# Minibinder mutations against an Acinetobacter DUF2059 protein

The target is a DUF2059 domain-containing protein from Acinetobacter.

Target sequence: MDYKYTLSLFFGLFFFSLTSACAKPAKPETINKYLEVTHSRETFELLHEIRKAYYLELATQRVLYHIQAPTLDARLLTPQQYQVAERIAALYLKEDPIFSSSEKQYQLVFKQLQQYVSEESLLYFIEHYQTESGQILVKKNLLKELYLADHLPKLLTNYLDESKFMLYIFRDILTYKKPYTGEQ

Starting binder sequence: MKKISPQAKKDLKLLAKVSSYFSIWIAFGLLAGSKNFLSEEDLEEIASEFDDDELKEVFEEFSKD

A model of the two together, with the target as the first chain:
């Protein structure tokens, strides 16, 4: 190979690299297609319900603690005490930056895909996920994400302002302040 | 035998680097779609972009079969 052929090949590699480095942001219609193919609305609804159940468990433990129950067993709560736990859980869920609703999740993921993921990459994943074998991967991914949801609550609970929620707990718990007696 | 595209790998690395509770979801979806096309070296390269050790651990656990 002589100098002219080598230089021409080098120009081709440079042009190809520059084109690859200038990836186009994902189009809205491509983002919606990706989210459809991955069954993301159904996934977001399931994750919302898992997070809601987590907050109910957390709020239940807070109420049990404040009434000085002998264990953290939700069956020790009266119906009225359980309603306090439900109200606290609803406040926790409302403040959740991701899982407060399935629609919130959809909008946030849409924005993140638009901001950080190229059109080329989404088309690549859509092509793979549309196949029968790709749909098996979508299902396996959902099952693994549901399994890891316990890790995500732990990673995200540090944003909860417990002092803000304690004001609501005190107001409601004043009728349930007495120690557990088993007679309620 | 198909390999992950260079752009898809770059986007996964970017999502790992900006990692927050918002970006992890997208990274998990893209990882699941590309898992059969990612080598162990690719997974370690992407994992190295996480600044938060707990988010890195979640990513690594998610990447297991």

All structures and binding outcomes here are computed predictions, and none has been tested experimentally.

## Helix 2, helix 4 and the adjoining loops

The first design mutates binder phenylalanine 28 to tryptophan and aspartate 65 to asparagine. Phe28, in helix 2, has no consistent target contact, and the terminal Asp65 grazes target Lys144. Predicted affinity is essentially flat, and the starting binder remains the parent sequence. Trp28 reaches target Leu148 and the Asn65 backbone hydrogen-bonds to Lys144, with no evident net benefit.

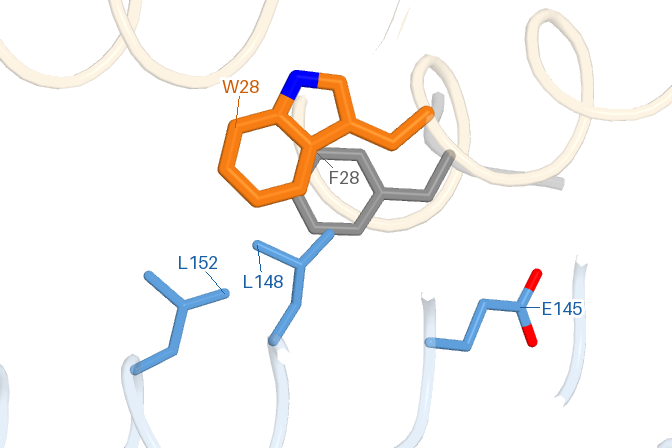
Phenylalanine 28 to tryptophan near target Glu145, Leu148 and Leu152, with the old side chain gray, the new one orange and target residues blue. The close-ups each come from a single predicted structure, whose polar contacts are dashed; the text counts only contacts that most of the models share.

The next design changes serine 20 to asparagine and leucine 55 to isoleucine. Loop residue Ser20 makes no lasting contact, while Leu55, in helix 4, brushes target Leu155. Of the two sequences, the variant is the better predicted binder, and both mutations carry forward. Asn20 hydrogen-bonds to target Gln112, Ile55 packs against Leu155, and binder Tyr21, Phe22 and Trp25 gain hydrophobic partners. Together these probably outweigh contacts lost near the binder's amino terminus.

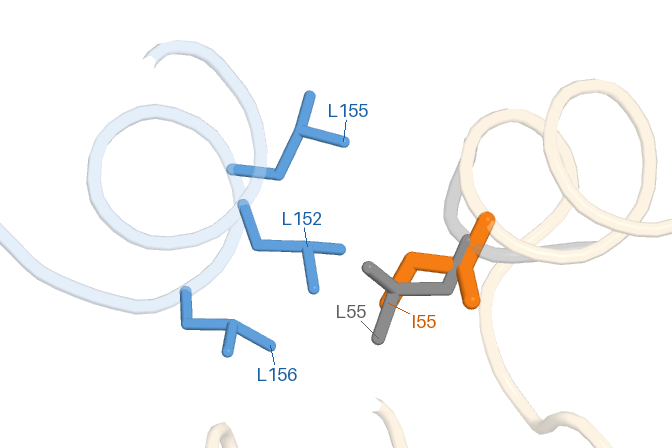
Leucine 55 to isoleucine near target Leu152, Leu155 and Leu156, with the old binder laid onto the new pose.

Glycine 29 to lysine is paired with phenylalanine 37 to glutamine, both in helix 2. The Gly29 backbone hydrogen-bonds to target Tyr129, and Phe37 lightly touches target Tyr124 and His128. The variant is predicted to lose much of its affinity and is dropped. No reliable binding arrangement emerges, possibly because a long, charged side chain cannot fit where glycine lets the helix approach closely.

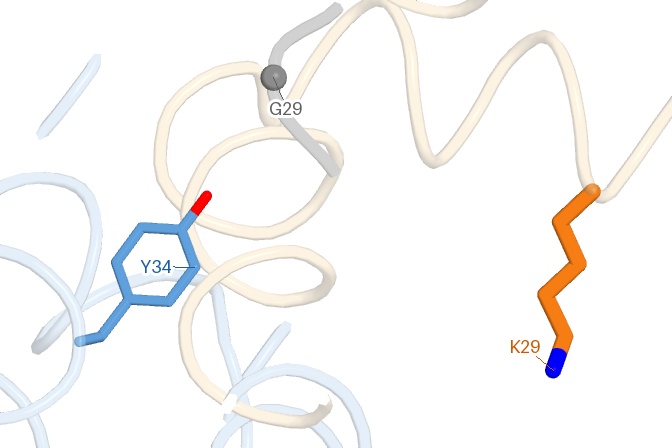
Glycine 29 to lysine near target Tyr34, overlaid on the earlier pose.

Phenylalanine 37 to glutamine now accompanies valine 58 to leucine. Phe37 has only its marginal contacts, and Val58, in helix 4, rests on target Tyr147. One would expect this variant to bind more tightly, and it becomes the parent sequence. Gln37 just grazes Tyr124, while the longer Leu58 adds target Leu148 and binder Ile55 gains target Leu152. Fuller hydrophobic packing is a plausible reason. Since Gln37 is tolerated here, Lys29 likely caused the preceding loss.

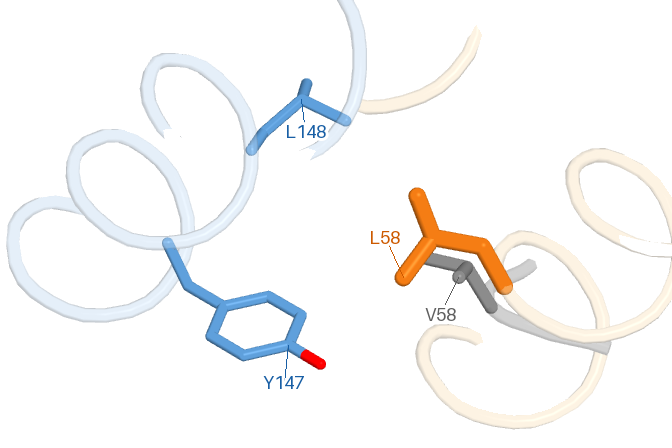
Valine 58 to leucine beside target Tyr147 and Leu148.

## Helix 1 and the central helix

Another design mutates aspartate 11 to glycine and leucine 15 to isoleucine. In helix 1, Asp11 hydrogen-bonds to target Ser118 and Ser121, and Leu15 lies against target Tyr116 and Val117. The result is a much looser predicted binder and is not kept. Its placement is unresolved. Glycine removes the hydrogen-bonding carboxylate and favors helices poorly, though branched Ile15 may also contribute.

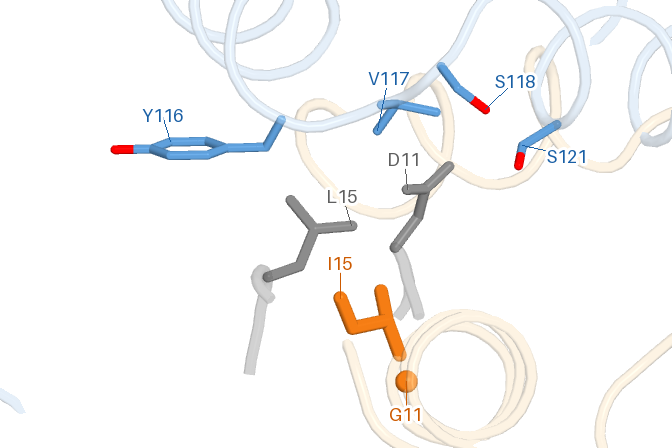
Aspartate 11 to glycine and leucine 15 to isoleucine near target Tyr116, Val117, Ser118 and Ser121, overlaid on the earlier pose.

In helix 2, phenylalanine 28 to valine is combined with alanine 32 to asparagine. Phe28 now packs against target Leu148, and Ala32 skims target Tyr129, Leu137 and Asn141. Predicted affinity falls sharply, so the parent sequence stays. With no dependable model of the complex, lost aromatic surface and crowding by Asn32 both remain possible causes.

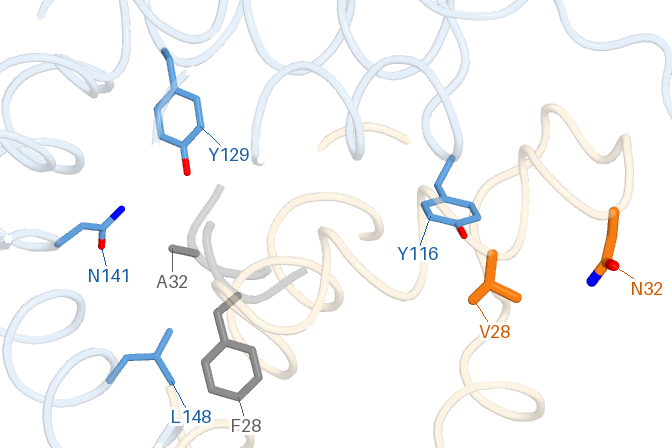
Phenylalanine 28 to valine and alanine 32 to asparagine near target Tyr129, Asn141 and Leu148, overlaid on the earlier pose.

The following design changes glutamine 7 to valine and serine 19 to leucine. Gln7, in helix 1, contacts target Ser118 and Glu120, while loop residue Ser19 grazes target Leu156. The parent sequence is by far the better predicted binder and is retained. Val7 keeps only Glu120, and Leu19 finds no steady partner. The binder shifts and loses hydrogen bonds from Lys2 and Asn20, which may explain the decline.

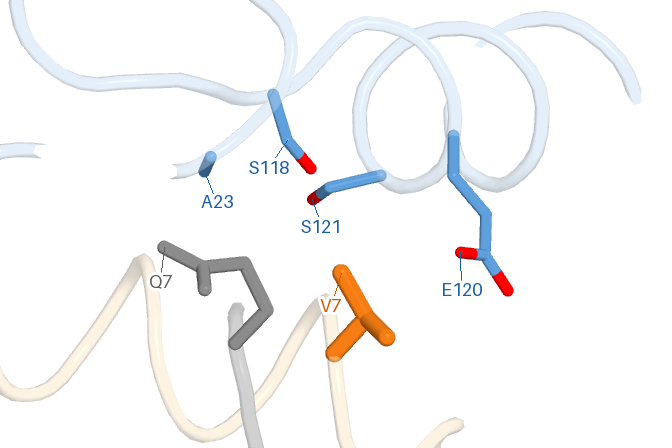
Glutamine 7 to valine near target Ser118, Glu120 and Ser121.

Isoleucine 4 to tyrosine comes with isoleucine 24 to valine. Ile4, in the amino-terminal loop, sits against target Tyr124 and Phe125, and Ile24, in helix 2, meets target Leu152. The variant is predicted to lose substantial affinity and is set aside. It has no well-defined bound position. Tyrosine may be too bulky, or valine too short.

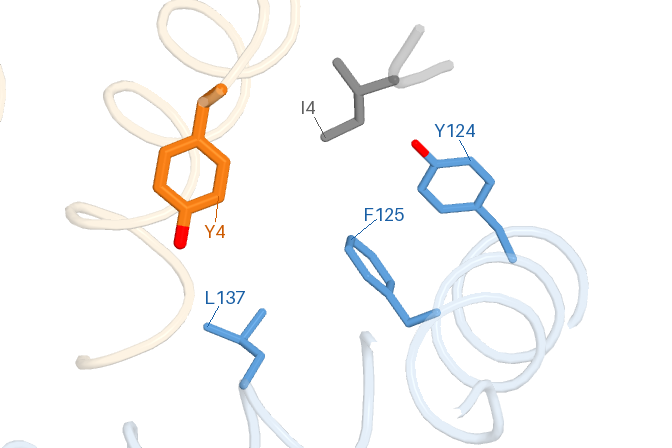
Isoleucine 4 to tyrosine near target Tyr124, Phe125 and Leu137, overlaid on the earlier pose.

## Helix 2 and its surroundings

The next mutations are isoleucine 4 to valine and leucine 30 to phenylalanine. Ile4 contacts target Tyr124 and Phe125, while Leu30, in helix 2, contacts target Tyr34 and Phe125. One would expect tighter binding, and this design becomes the parent sequence. Val4 retains only Tyr124, but Phe30 keeps leucine's partners and adds target Val117 and Leu122. The ring probably fills this hydrophobic pocket better, although neither mutation is tested alone.

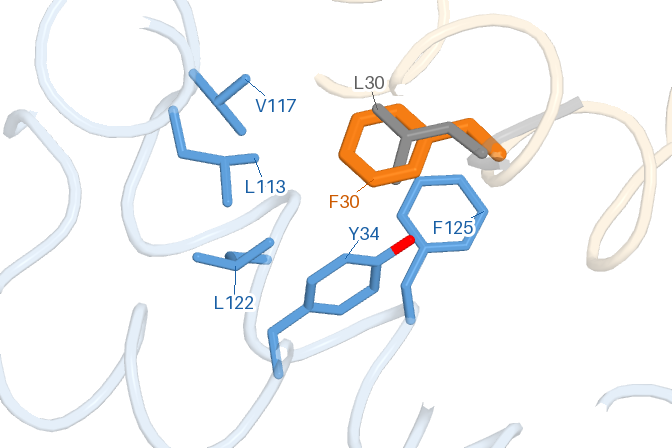
Leucine 30 to phenylalanine among target Tyr34, Leu113, Val117, Leu122 and Phe125.

Valine 4 to isoleucine is then combined with glycine 29 to lysine. Val4 rests on target Tyr124, and Gly29 maintains its backbone bond to target Tyr129. The resulting binder is predicted to be far looser and is discarded. Again, no credible complex forms in the model. Earlier parent sequences accommodate Ile4, so Lys29 is the likelier cause.

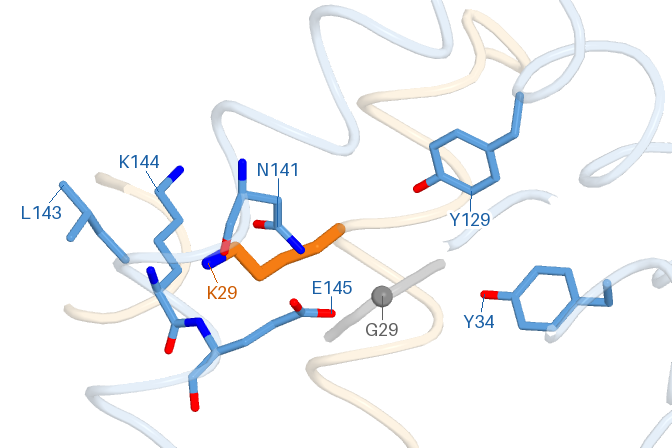
Glycine 29 to lysine near target Tyr34, Tyr129, Asn141 and Glu145, overlaid on the earlier pose.

Another design mutates serine 19 to glycine and tryptophan 25 to isoleucine. Ser19 brushes target Leu156, whereas Trp25, in helix 2, spans target Thr43, Phe44, Leu47, Glu145 and Leu148. Predicted affinity is about level, and the parent sequence stands. Gly19 still brushes Leu156. Ile25 keeps Glu145 and Leu148, loses the rest and gains target Leu152, suggesting that different hydrophobic packing can compensate.

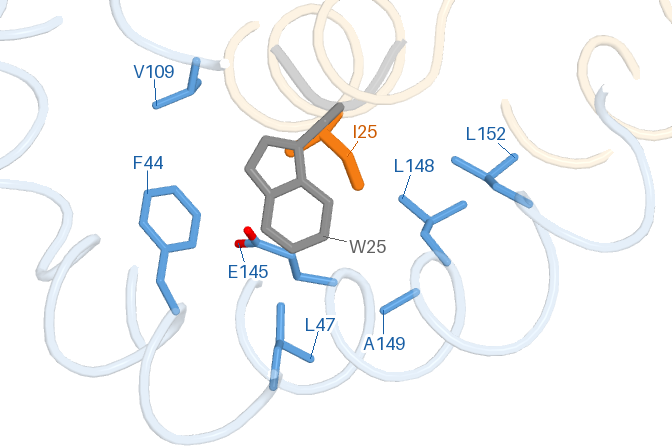
Tryptophan 25 to isoleucine near target Phe44, Leu47, Glu145, Leu148 and Leu152.

Alanine 32 to leucine is paired with aspartate 52 to alanine. Ala32 sits against target Asn141, and loop residue Asp52 just reaches target Leu155. Of the two sequences, the parent is much the better predicted binder and remains in place. The variant cannot be positioned reliably. Both larger residues tried at position 32 accompany steep losses, hinting at limited room, though each has a partner mutation.

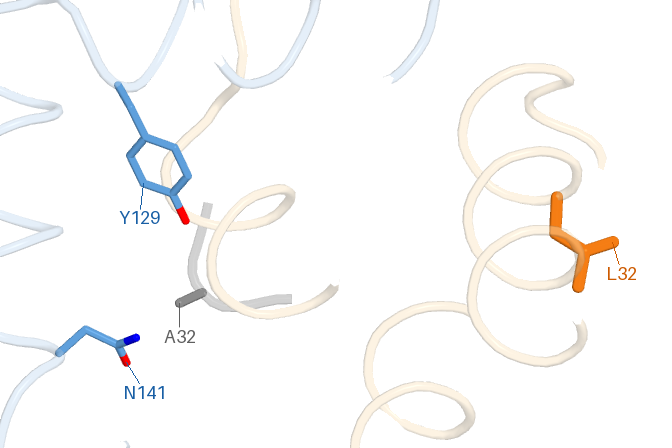
Alanine 32 to leucine near target Tyr129 and Asn141, overlaid on the earlier pose.

The following design changes glutamine 7 to methionine and phenylalanine 30 to tryptophan. Gln7 contacts target Ser118 and Glu120 and makes a backbone hydrogen bond to target Ser121, while Phe30 occupies its hydrophobic pocket. The variant is predicted to lose affinity heavily and is not adopted. Its binding geometry is uncertain. Tryptophan may overfill the pocket, and methionine lacks the amide that suits polar neighbors.

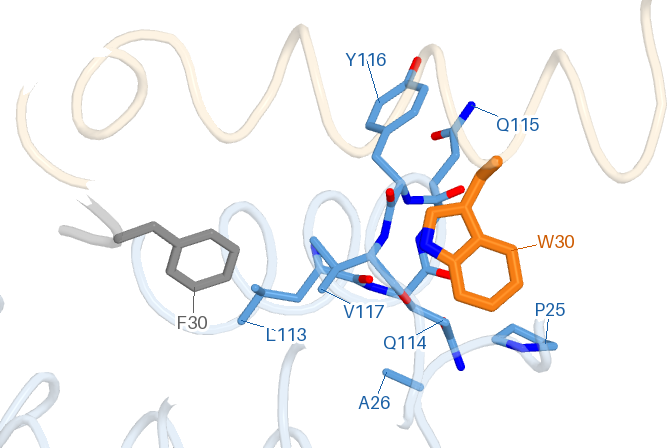
Phenylalanine 30 to tryptophan near target Leu113, Tyr116 and Val117, overlaid on the earlier pose.

Methionine 1 to tyrosine accompanies isoleucine 26 to tyrosine. Met1 has no persistent contact, whereas Ile26, in helix 2, nests against target Val109, Gln112 and Leu113. One would expect much weaker binding, and the parent sequence is kept. No trustworthy pose results. Position 26 is the stronger suspect, since a large ring with a hydroxyl replaces a compact hydrophobic group within the interface.

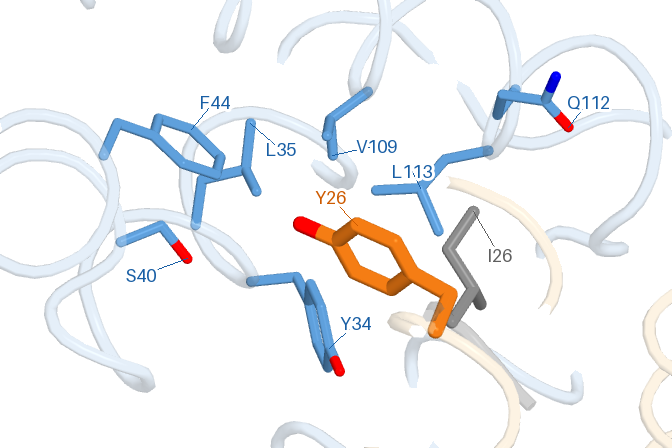
Isoleucine 26 to tyrosine near target Phe44, Val109, Gln112 and Leu113.

## The polar patch, pocket and interface edges

The next mutations are glutamine 7 to aspartate and aspartate 52 to glutamate. Gln7 lies against target Ser118, Glu120 and Ser121, and Asp52 grazes target Leu155. This binder is predicted to be far looser and is dropped. It cannot be placed with confidence, but repulsion between Asp7 and Glu120 is a reasonable explanation.

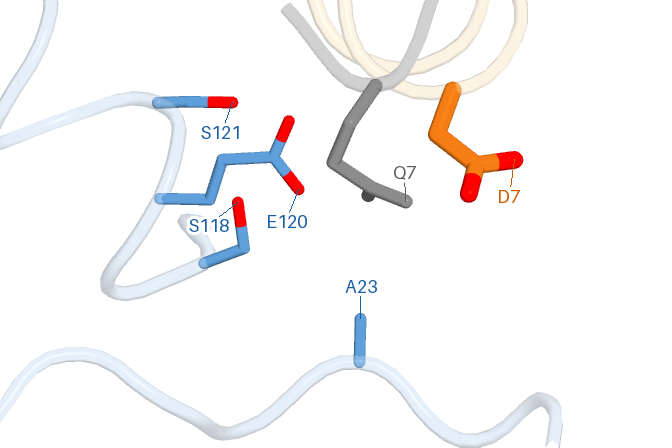
Glutamine 7 to aspartate near target Ser118, Glu120 and Ser121, overlaid on the earlier pose.

Glutamine 7 to asparagine is combined with serine 19 to tryptophan. Gln7 holds the same polar patch, and Ser19 skims target Leu156. Predicted affinity goes down, leaving the parent sequence unchanged. Asn7 hydrogen-bonds to target Glu120, and Trp19 covers target Leu152, Leu155 and Leu156. However, binder Lys2 loses its hydrogen bond to target Tyr124 and salt bridge with target Glu127, and binder Glu54 leaves Leu155. These losses may outweigh the gains.

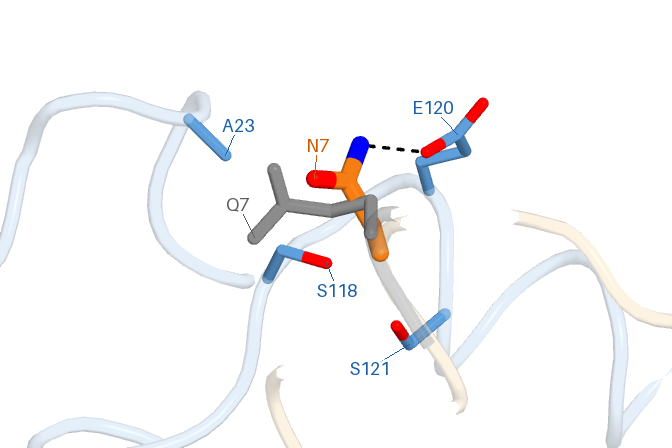
Glutamine 7 to asparagine near target Ser118, Glu120 and Ser121.

Another design mutates phenylalanine 30 to histidine and aspartate 65 to phenylalanine. Phe30 contacts target Tyr34, Val117, Leu122 and Phe125, and Asp65 now forms a salt bridge with target Lys144. The parent sequence is the far better predicted binder and is retained. The variant has no convincing pose. Histidine's polarity probably suits the pocket poorly, and Phe65 cannot form a salt bridge.

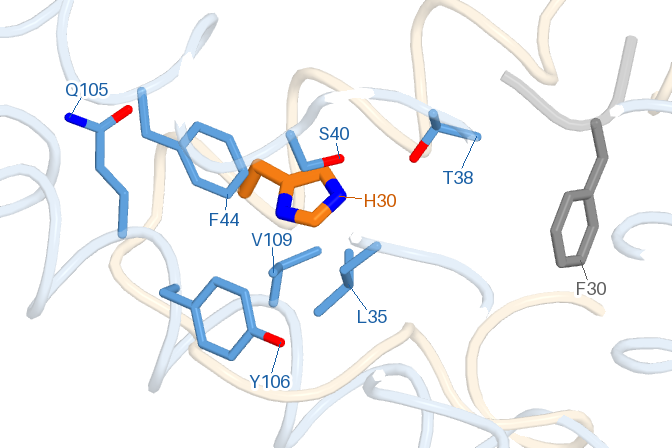
Phenylalanine 30 to histidine near target Leu35, Phe44 and Val109, overlaid on the earlier pose.

Serine 19 to glutamine comes with glutamine 37 to methionine. The original residues lightly touch target Leu156 and Tyr124, respectively. The variant is predicted to lose affinity and is not carried forward. Both new side chains remain marginal, with Met37 also grazing target His128. Binder Phe62 gains target Tyr147, while binder Lys2 loses its bond to Tyr124. The local contacts offer no clear explanation.

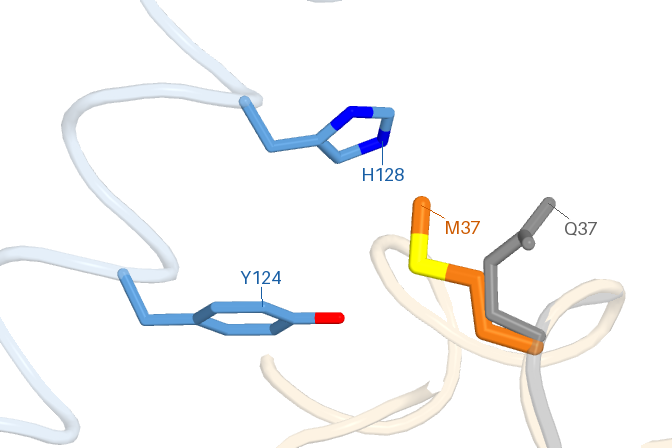
Glutamine 37 to methionine beside target Tyr124 and His128.

## The whole interface

The best design carries Val4, Asn20, Phe30, Gln37, Ile55 and Leu58. It is predicted to bind far better than the starting binder, with a confidently modelled interface.

Final binder sequence: MKKVSPQAKKDLKLLAKVSNYFSIWIAFGFLAGSKNQLSEEDLEEIASEFDDDEIKELFEEFSKD

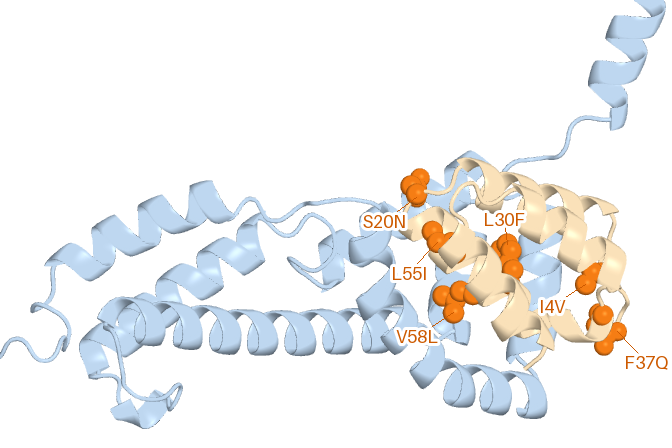
The final complex, with the target pale blue, the binder pale orange and side chains that differ from the start as orange spheres.

The predictions favor a hydrophobic face on binder helix 2, built from Tyr21, Phe22, Ile24, Trp25, Ile26, Phe28 and Phe30. Phenylalanine suits position 30, against target Tyr34, Val117, Leu122 and Phe125, while position 25 appears to accept isoleucine too. Gly29 and Ala32 seem best kept small near target Tyr129 and Asn141. In helix 4, aliphatic Ile55 and Leu58 cover target Tyr147, Leu152 and Leu155.

Around this core, the predictions favor polar partners: binder Gln7 and Asp11 for the target's Ser118 to Ser121 patch, Asn20 for target Gln112, Lys2 for target Glu127 and Asp65 for target Lys144.

Because mutations come in pairs, individual effects remain inferences. The clearest thing to avoid is lysine at binder position 29. The predictions also disfavor replacing Gln7 or Asp11, enlarging positions 19 or 32, placing tyrosine at 4 or 26, and placing tryptophan or histidine at 30.